# Mutational analysis of a nanobody designed against an MmcQ/YjbR family protein

The target is an MmcQ/YjbR family DNA-binding protein from Actinomycetes. Its site consists mainly of strands and adjoining loops, which present both hydrophobic and charged side chains.

Target sequence: MSTWGDVERIALRLAGARRGSAPDGAPTVVVGRHPFARLRLGDEGREAVQFWSLDLDAGSALAAEHDVFFRVDTFAVKASVWAWLDRLDEQELAEILTDSWRARRGVR

Starting nanobody (VHH, 123 residues): EVQLVESGGGLVQPGGSLRLSCAASGFTFSYSWLSWVRQAPGKGLEWVAVIIVSDGEIDYVDSVKGRFTISRDNAKKSLYLQMNSLRAEDTAVYYCARLNLSGRTVTIENIVRGQGTLVTVSS

Structure prediction before any mutation:
Amino acid sequence: MSTWGDVERIALRLAGARRGSAPDGAPTVVVGRHPFARLRLGDEGREAVQFWSLDLDAGSALAAEHDVFFRVDTFAVKASVWAWLDRLDEQELAEILTDSWRARRGVR
Amino acid sequence: EVQLVESGGGLVQPGGSLRLSCAASGFTFSYSWLSWVRQAPGKGLEWVAVIIVSDGEIDYVDSVKGRFTISRDNAKKSLYLQMNSLRAEDTAVYYCARLNLSGRTVTIENIVRGQGTLVTVSS
Repeated sequence: MSTWGDVERIALRLAGARRGSAPDGAPTVVVGRHPFARLRLGDEGREAVQFWSLDLDAGSALAAEHDVFFRVDTFAVKASVWAWLDRLDEQELAEILTDSWRARRGVR
Repeated sequence: EVQLVESGGGLVQPGGSLRLSCAASGFTFSYSWLSWVRQAPGKGLEWVAVIIVSDGEIDYVDSVKGRFTISRDNAKKSLYLQMNSLRAEDTAVYYCARLNLSGRTVTIENIVRGQGTLVTVSS
């Protein structure tokens, strides 16, 4: 069971990662100018992390295979995926964050 | 009990403007992902706009970008849609909706919506 605190602890150790500076949005971790982890709140303040897959097909496959992951079809043109933090252990979270960081550091 | 009550629909000429309102109750407004969806006569539901209330992230269907503006008032637990430069193809029943974030892919088929307000754009 993970929290946003765990996301920050893990994600901020990745090269070039830093907290997002925008006051208008959810807590965010960025690489360069690109978010790779963002806090999202569901019902009753349940914490999810928004992260980015390598492409749309990979993100859709992940959401189809696991009930922990989901996509929102109004944002379907983006390769982002959401996961409930309370359903992730530390190793799973670290893998997701590392993959998202890799995907986003290659974006211009 | 979740309740979403839309108002502000009516008859308007092409090029006109209309503002829709939605009164929300029975759930924590500030944690909600809210949307306007519409259904034209004889058509299926279509996303119009989405807002993530906690951080203000917004998205629109391409056909309304630059013409429609979603907004909210957290204190009044109300959602709004300002519709400008209306066209005949905007004619539809408009619904205020709450996205269901229960761990499945959120689709237009699994939203919670109100009873709708009719917008007719005609000469």

All structures and binding effects described here are computed predictions, not laboratory measurements. Residues are numbered sequentially along each chain, without an antibody numbering scheme. Each mutant derives from the best design so far, termed the template, and all mutations are in the binder.

## 1. L101I

Leu101 in CDR3 rests against target Trp84. According to the prediction, the L101I mutant binds better than the starting design, and it becomes the template. Ile101 contacts target Gly42, Phe70, Val72 and Trp82, while its backbone hydrogen-bonds to Asp43. The β-branched side chain probably seats the loop better in this hydrophobic patch. Elsewhere, binder Trp47 gains a hydrogen bond to the target Thr74 backbone, and binder Ile52 loses its packing against target Arg40.

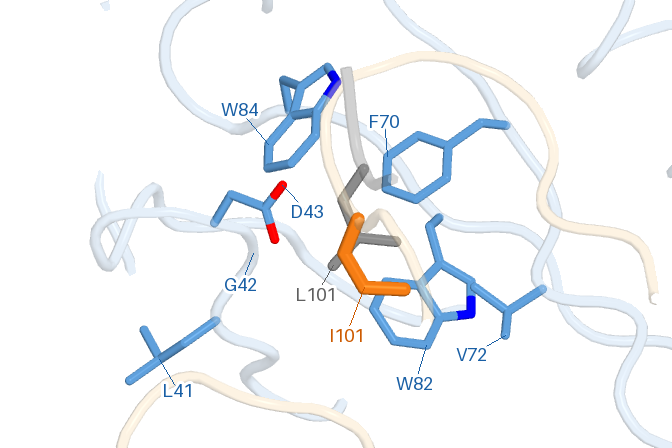
L101I beside target Asp43, Phe70, Val72, Trp82 and Trp84, with the old side chain gray, the new one orange and target residues blue. Each close-up shows one of several predicted models, with close polar atoms joined by dashes; the text follows the consensus of the predictions, so the two can differ.

## 2. V106T

Val106 in CDR3 touches target Val72 and forms backbone-to-backbone hydrogen bonds with Arg71 and Asp73. The V106T mutant is expected to lose much of the template's affinity. No reliable complex emerges. Threonine is similar in shape to valine, so its hydroxyl may be poorly tolerated at a nonpolar contact.

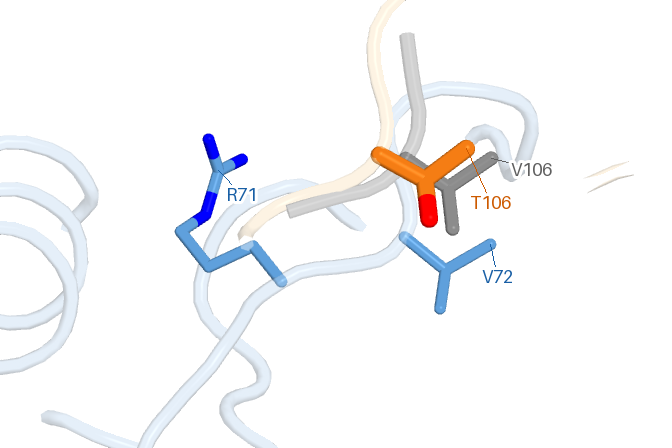
V106T with target Arg71 and Val72.

## 3. R98Q and G103V

In CDR3, Arg98 forms a salt bridge with target Asp43, and Gly103 grazes target His66, Phe70 and Trp84. The double mutant's modelled interaction loses considerable strength against the template. Its position on the target is uncertain. Removal of the salt bridge, crowding at position 103, or both could be responsible.

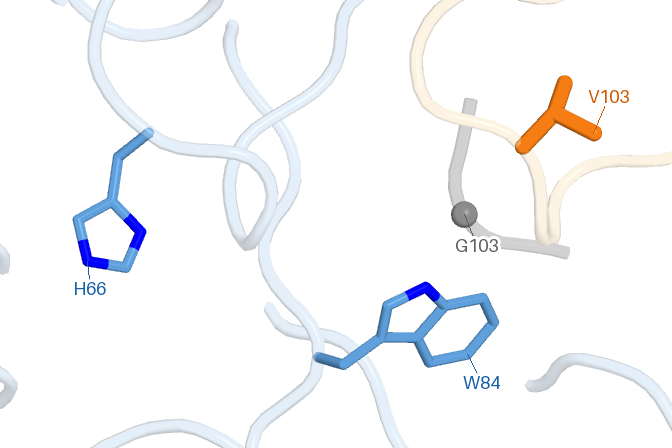
G103V with target His66 and Trp84.

## 4. G103R

Gly103, at the fringe of target His66, Phe70 and Trp84, now changes alone. According to the prediction, the G103R mutant binds far worse than the template. It adopts no convincing binding mode, suggesting that the loop needs the small size or backbone freedom of glycine.

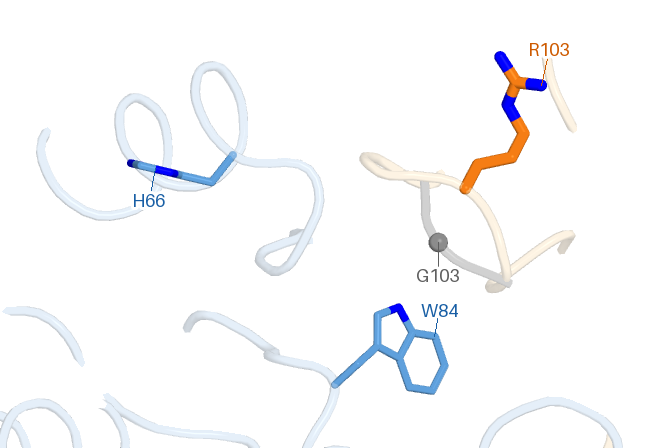
G103R with target His66 and Trp84.

## 5. I101L and T105R

Ile101 occupies the patch around target Phe70 and Trp82, while Thr105 in CDR3 lies against target Arg71 and hydrogen-bonds to its backbone. The I101L/T105R mutant is predicted to lose affinity. Its contacts cannot be assigned reliably. Restoring leucine undoes the earlier gain, and Arg105 may also be repelled by target Arg71.

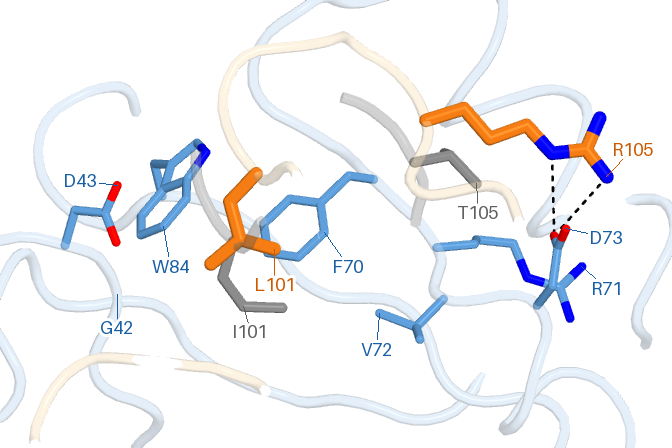
I101L and T105R with target Asp43, Phe70, Arg71, Val72 and Trp84.

## 6. D55W and S102D

Asp55 in CDR2 contacts target Gly25 and forms a salt bridge with Arg40; Ser102 in CDR3 skims target Asp43, Arg46 and Trp84. The double mutant's computed interaction gains strength over the template, and both mutations are carried forward.

Trp55 spreads across target Gly25, Ala26, Pro27, Leu39 and Leu41. Asp102 sits near the like-charged target Asp43, and binder Trp47 loses its hydrogen bond to target Thr74. Covering nonpolar surface plausibly outweighs these costs and the lost salt bridge, although neither mutation is tested alone.

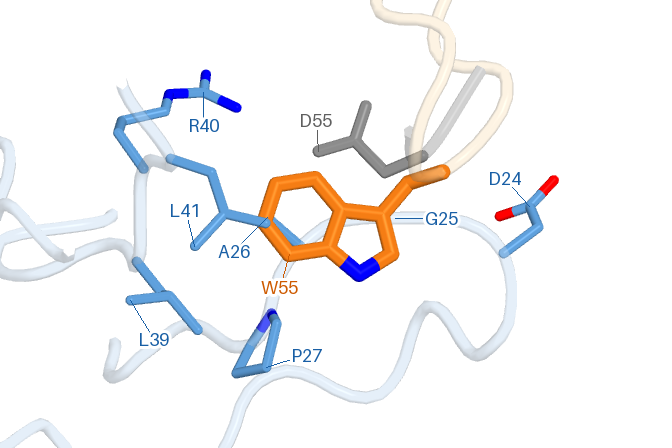
D55W with target Gly25, Ala26, Pro27, Leu39, Arg40 and Leu41.

## 7. I52W and V106D

Ile52 in CDR2 only just reaches target Arg40, and Val106 pairs with the target backbone on either side of Val72. According to the prediction, this mutant binds far worse than the template. No dependable arrangement is found. A charge against target Val72 is probably unfavorable, in line with V106T, but the bulk of Trp52 may contribute.

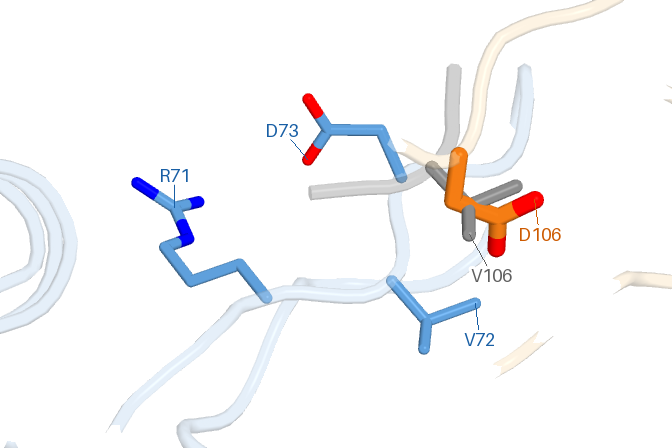
V106D with target Arg71, Val72 and Asp73.

## 8. Y31P and T105L

Tyr31 in CDR1 lies against target Leu41, Glu44 and Gly45, and Thr105 hydrogen-bonds to the target Arg71 backbone. The Y31P/T105L mutant is expected to lose affinity sharply. The complex is poorly defined. Proline removes the aromatic ring and constrains the loop, while leucine lacks the hydroxyl of threonine; either could account for the loss.

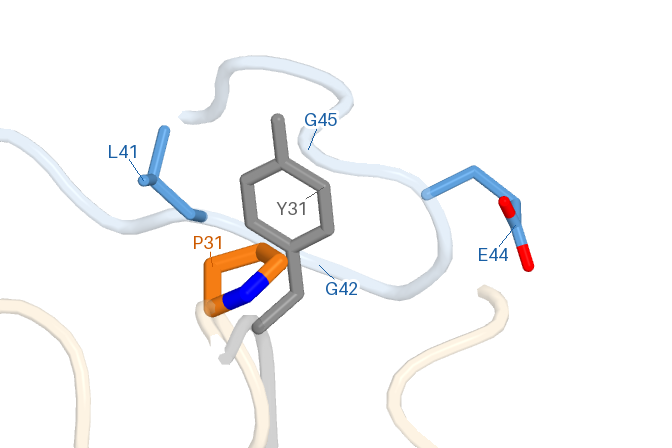
Y31P with target Leu41, Gly42, Glu44 and Gly45.

## 9. W55L

Trp55 covers target Gly25 to Pro27, Leu39 and Leu41. The modelled interaction of the W55L mutant keeps about the strength of the template, which retains Trp55. Leu55 contacts only target Ala26, and binder Ile101 loses contact with target Val72. The broad tryptophan footprint thus seems dispensable, and the gain in mutant 6 may instead reflect replacing Asp55 with a nonpolar residue, introducing Asp102, or both.

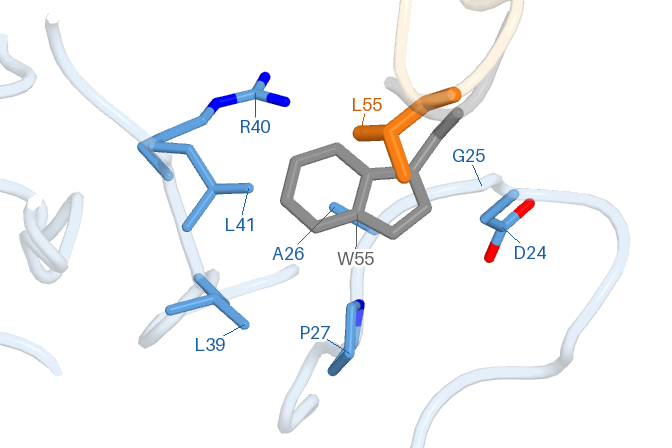
W55L with target Gly25, Ala26, Pro27, Leu39 and Leu41.

## 10. G103Y and T107H

Gly103 lightly contacts target His66, Phe69, Phe70 and Trp84, and Thr107 in CDR3 brushes target Asp73. According to the prediction, this mutant binds far worse than the template. It cannot be placed with confidence. The result again fits a need for glycine at position 103, although His107 is not assessed separately.

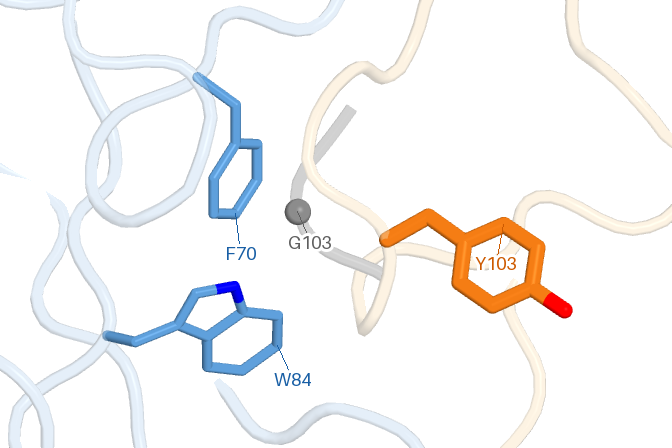
G103Y with target Phe70 and Trp84.

## 11. V106I and T107S

Val106 runs alongside target Arg71 to Asp73, and Thr107 makes marginal contact with Asp73. The V106I/T107S mutant is predicted to lose a great deal of affinity. Yet Ile106 preserves the backbone hydrogen bonds and the contact with target Val72, and Ser107 still grazes Asp73. The contacts do not explain this result.

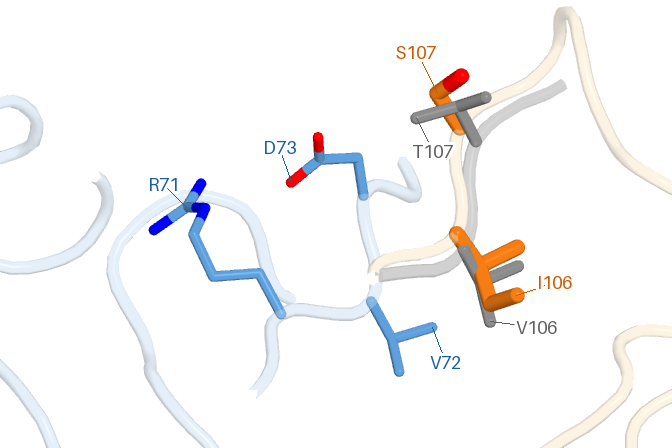
V106I and T107S with target Arg71, Val72 and Asp73.

## 12. I52L and T107R

Ile52 and Thr107 make glancing contacts with target Arg40 and Asp73, respectively. The double mutant's computed interaction loses strength against the template. Leu52 remains peripheral, while Arg107 forms a salt bridge with target Asp73. Binder Trp33 loses contact with target Val72, and binder Asp102 is no longer close to target Asp43. The new ion pair may be worth too little to offset a shift in packing.

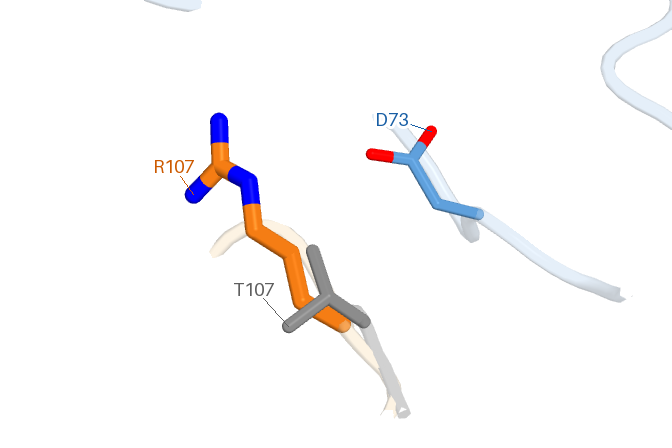
T107R with target Asp73.

## 13. Y31R and G103E

Tyr31 contacts target Leu41, Glu44 and Gly45, and Gly103 borders target Phe70 and Trp84. According to the prediction, this mutant binds far worse than the template. No trustworthy geometry results, so there is no evidence that Arg31 pairs with target Glu44. Loss of the glycine may suffice as an explanation, leaving the effect of Y31R unresolved.

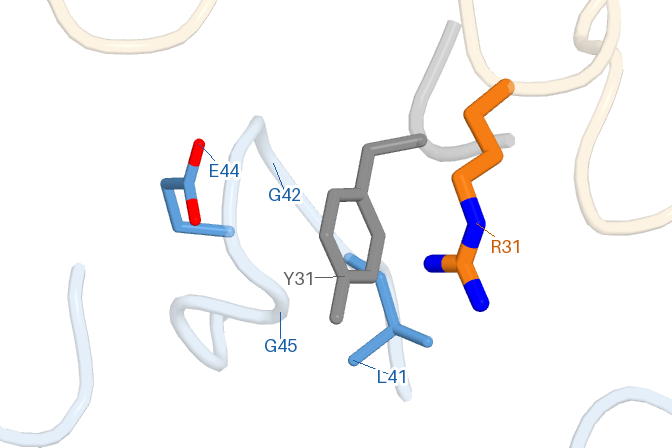
Y31R with target Leu41, Gly42, Glu44 and Gly45.

## 14. S54M and I101V

Ser54 in CDR2 scarcely reaches target Leu41, while Ile101 meets target Gly42, Phe70, Val72 and Trp82. The S54M/I101V mutant is expected to lose affinity. Met54 now rests on target Leu41, and binder Asp59 on target Ala76. Val101 keeps its hydrogen bonding to target Asp43 but no longer reaches Val72, and binder Thr105 loses its hydrogen bond to target Arg71. The shorter valine may underfill the patch, though a cost from Met54 cannot be excluded.

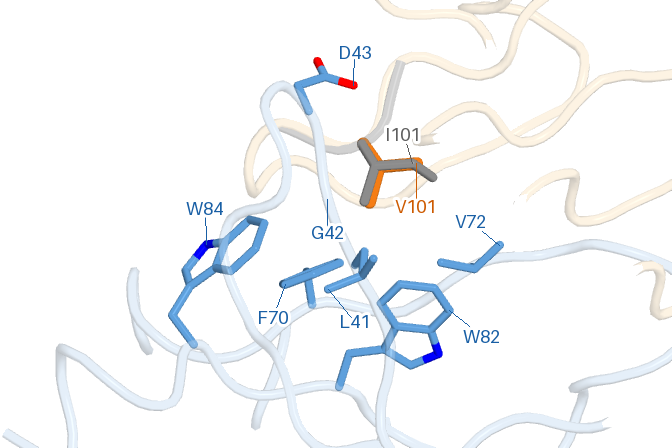
I101V with target Gly42, Asp43, Phe70, Val72 and Trp82.

## 15. T28K and W33V

In CDR1, Thr28 hydrogen-bonds to target Glu44, and Trp33 contacts target Arg40, Val72 and Trp82. The double mutant's predicted interaction gains strength over the template, and both mutations are retained.

Lys28 only grazes target Glu44, and Val33 makes no persistent target contact, but binder Ile52 again lies against target Arg40. The contacts alone hardly account for the gain. A smaller residue at position 33 may let its neighbors settle, or lysine may complement the acidic target loop at a distance.

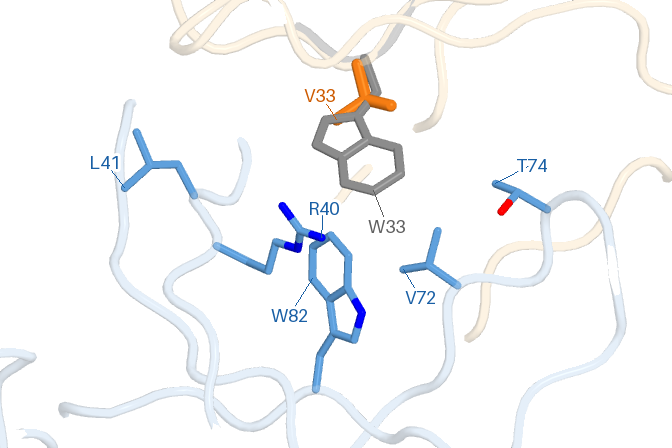
W33V with target Arg40, Val72 and Trp82.

## 16. I101L

In the new template, Ile101 still contacts target Gly42, Phe70, Val72 and Trp82 and hydrogen-bonds to Asp43. According to the prediction, the I101L mutant binds far worse. Leu101 retains only target Gly42 and Trp82, without the backbone hydrogen bonds, and binder Asp102 is no longer near target Asp43. Together with mutant 1, this suggests that side-chain branching determines how the loop sits, since the two residues are isomers.

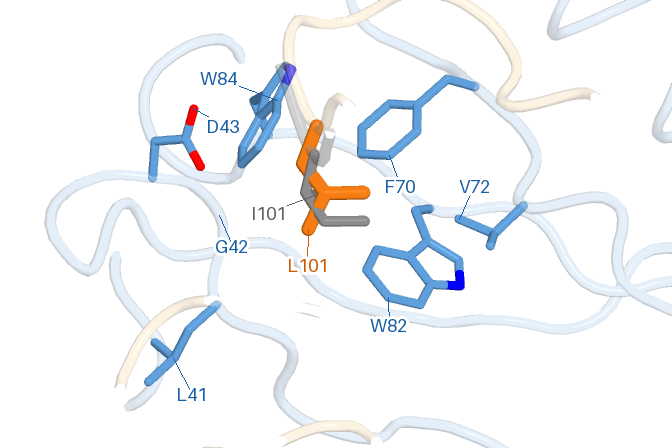
I101L with target Gly42, Asp43, Phe70, Val72 and Trp82.

## 17. V50F and V106W

Val50 in CDR2 contacts target Phe75, and Val106 sits against target Val72 amid the backbone pairing. The V50F/V106W mutant is expected to lose much of its affinity. No well-defined complex is obtained. Either aromatic replacement could overcrowd a space that accommodates valine.

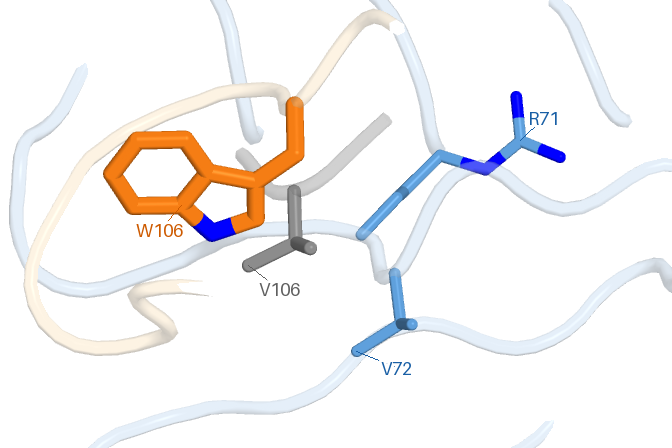
V106W with target Arg71 and Val72.

## Final design and target preferences

The best design is mutant 15, which carries T28K, W33V, D55W, L101I and S102D. It is predicted to bind far better than the starting nanobody, and its interface is modelled with moderate confidence.

Final sequence: EVQLVESGGGLVQPGGSLRLSCAASGFKFSYSVLSWVRQAPGKGLEWVAVIIVSWGEIDYVDSVKGRFTISRDNAKKSLYLQMNSLRAEDTAVYYCARLNIDGRTVTIENIVRGQGTLVTVSS

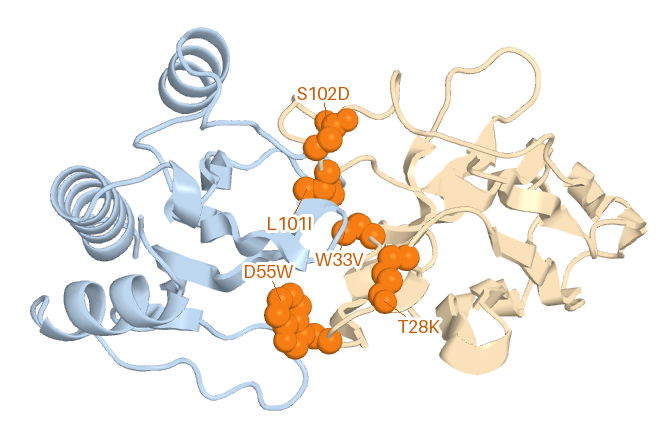
The final complex, with the target pale blue, the binder pale orange and side chains that differ from the start as orange spheres.

The predictions favor a closely fitted CDR3. Isoleucine at binder position 101 fills the patch formed by target Phe70, Val72 and Trp82, with its backbone bonded to Asp43. Glycine is preferred at 103, and valine at 106, where the backbone pairs with target Arg71 and Asp73. Binder Arg98 and Thr105 add polar contacts with target Asp43 and Arg71, though neither is mutated alone.

Outside CDR3, tryptophan and leucine serve about equally at binder position 55, beside target Ala26, and a small residue at 33 is favored in combination with Lys28. The final model also keeps binder Tyr31 against target Leu41, binder Glu57 in salt bridges with target Arg38 and Arg40, and binder Trp47, Val50, Asp59 and Val61 around target Phe75; their individual contributions remain unknown.

The predictions disfavor leucine at 101, and every mutant that replaces Gly103 or Val106, even conservatively, shows a large computed loss. Added contacts or salt bridges are not by themselves a reliable guide: this target appears to favor side chains whose shape lets the CDR3 backbone lie against its own.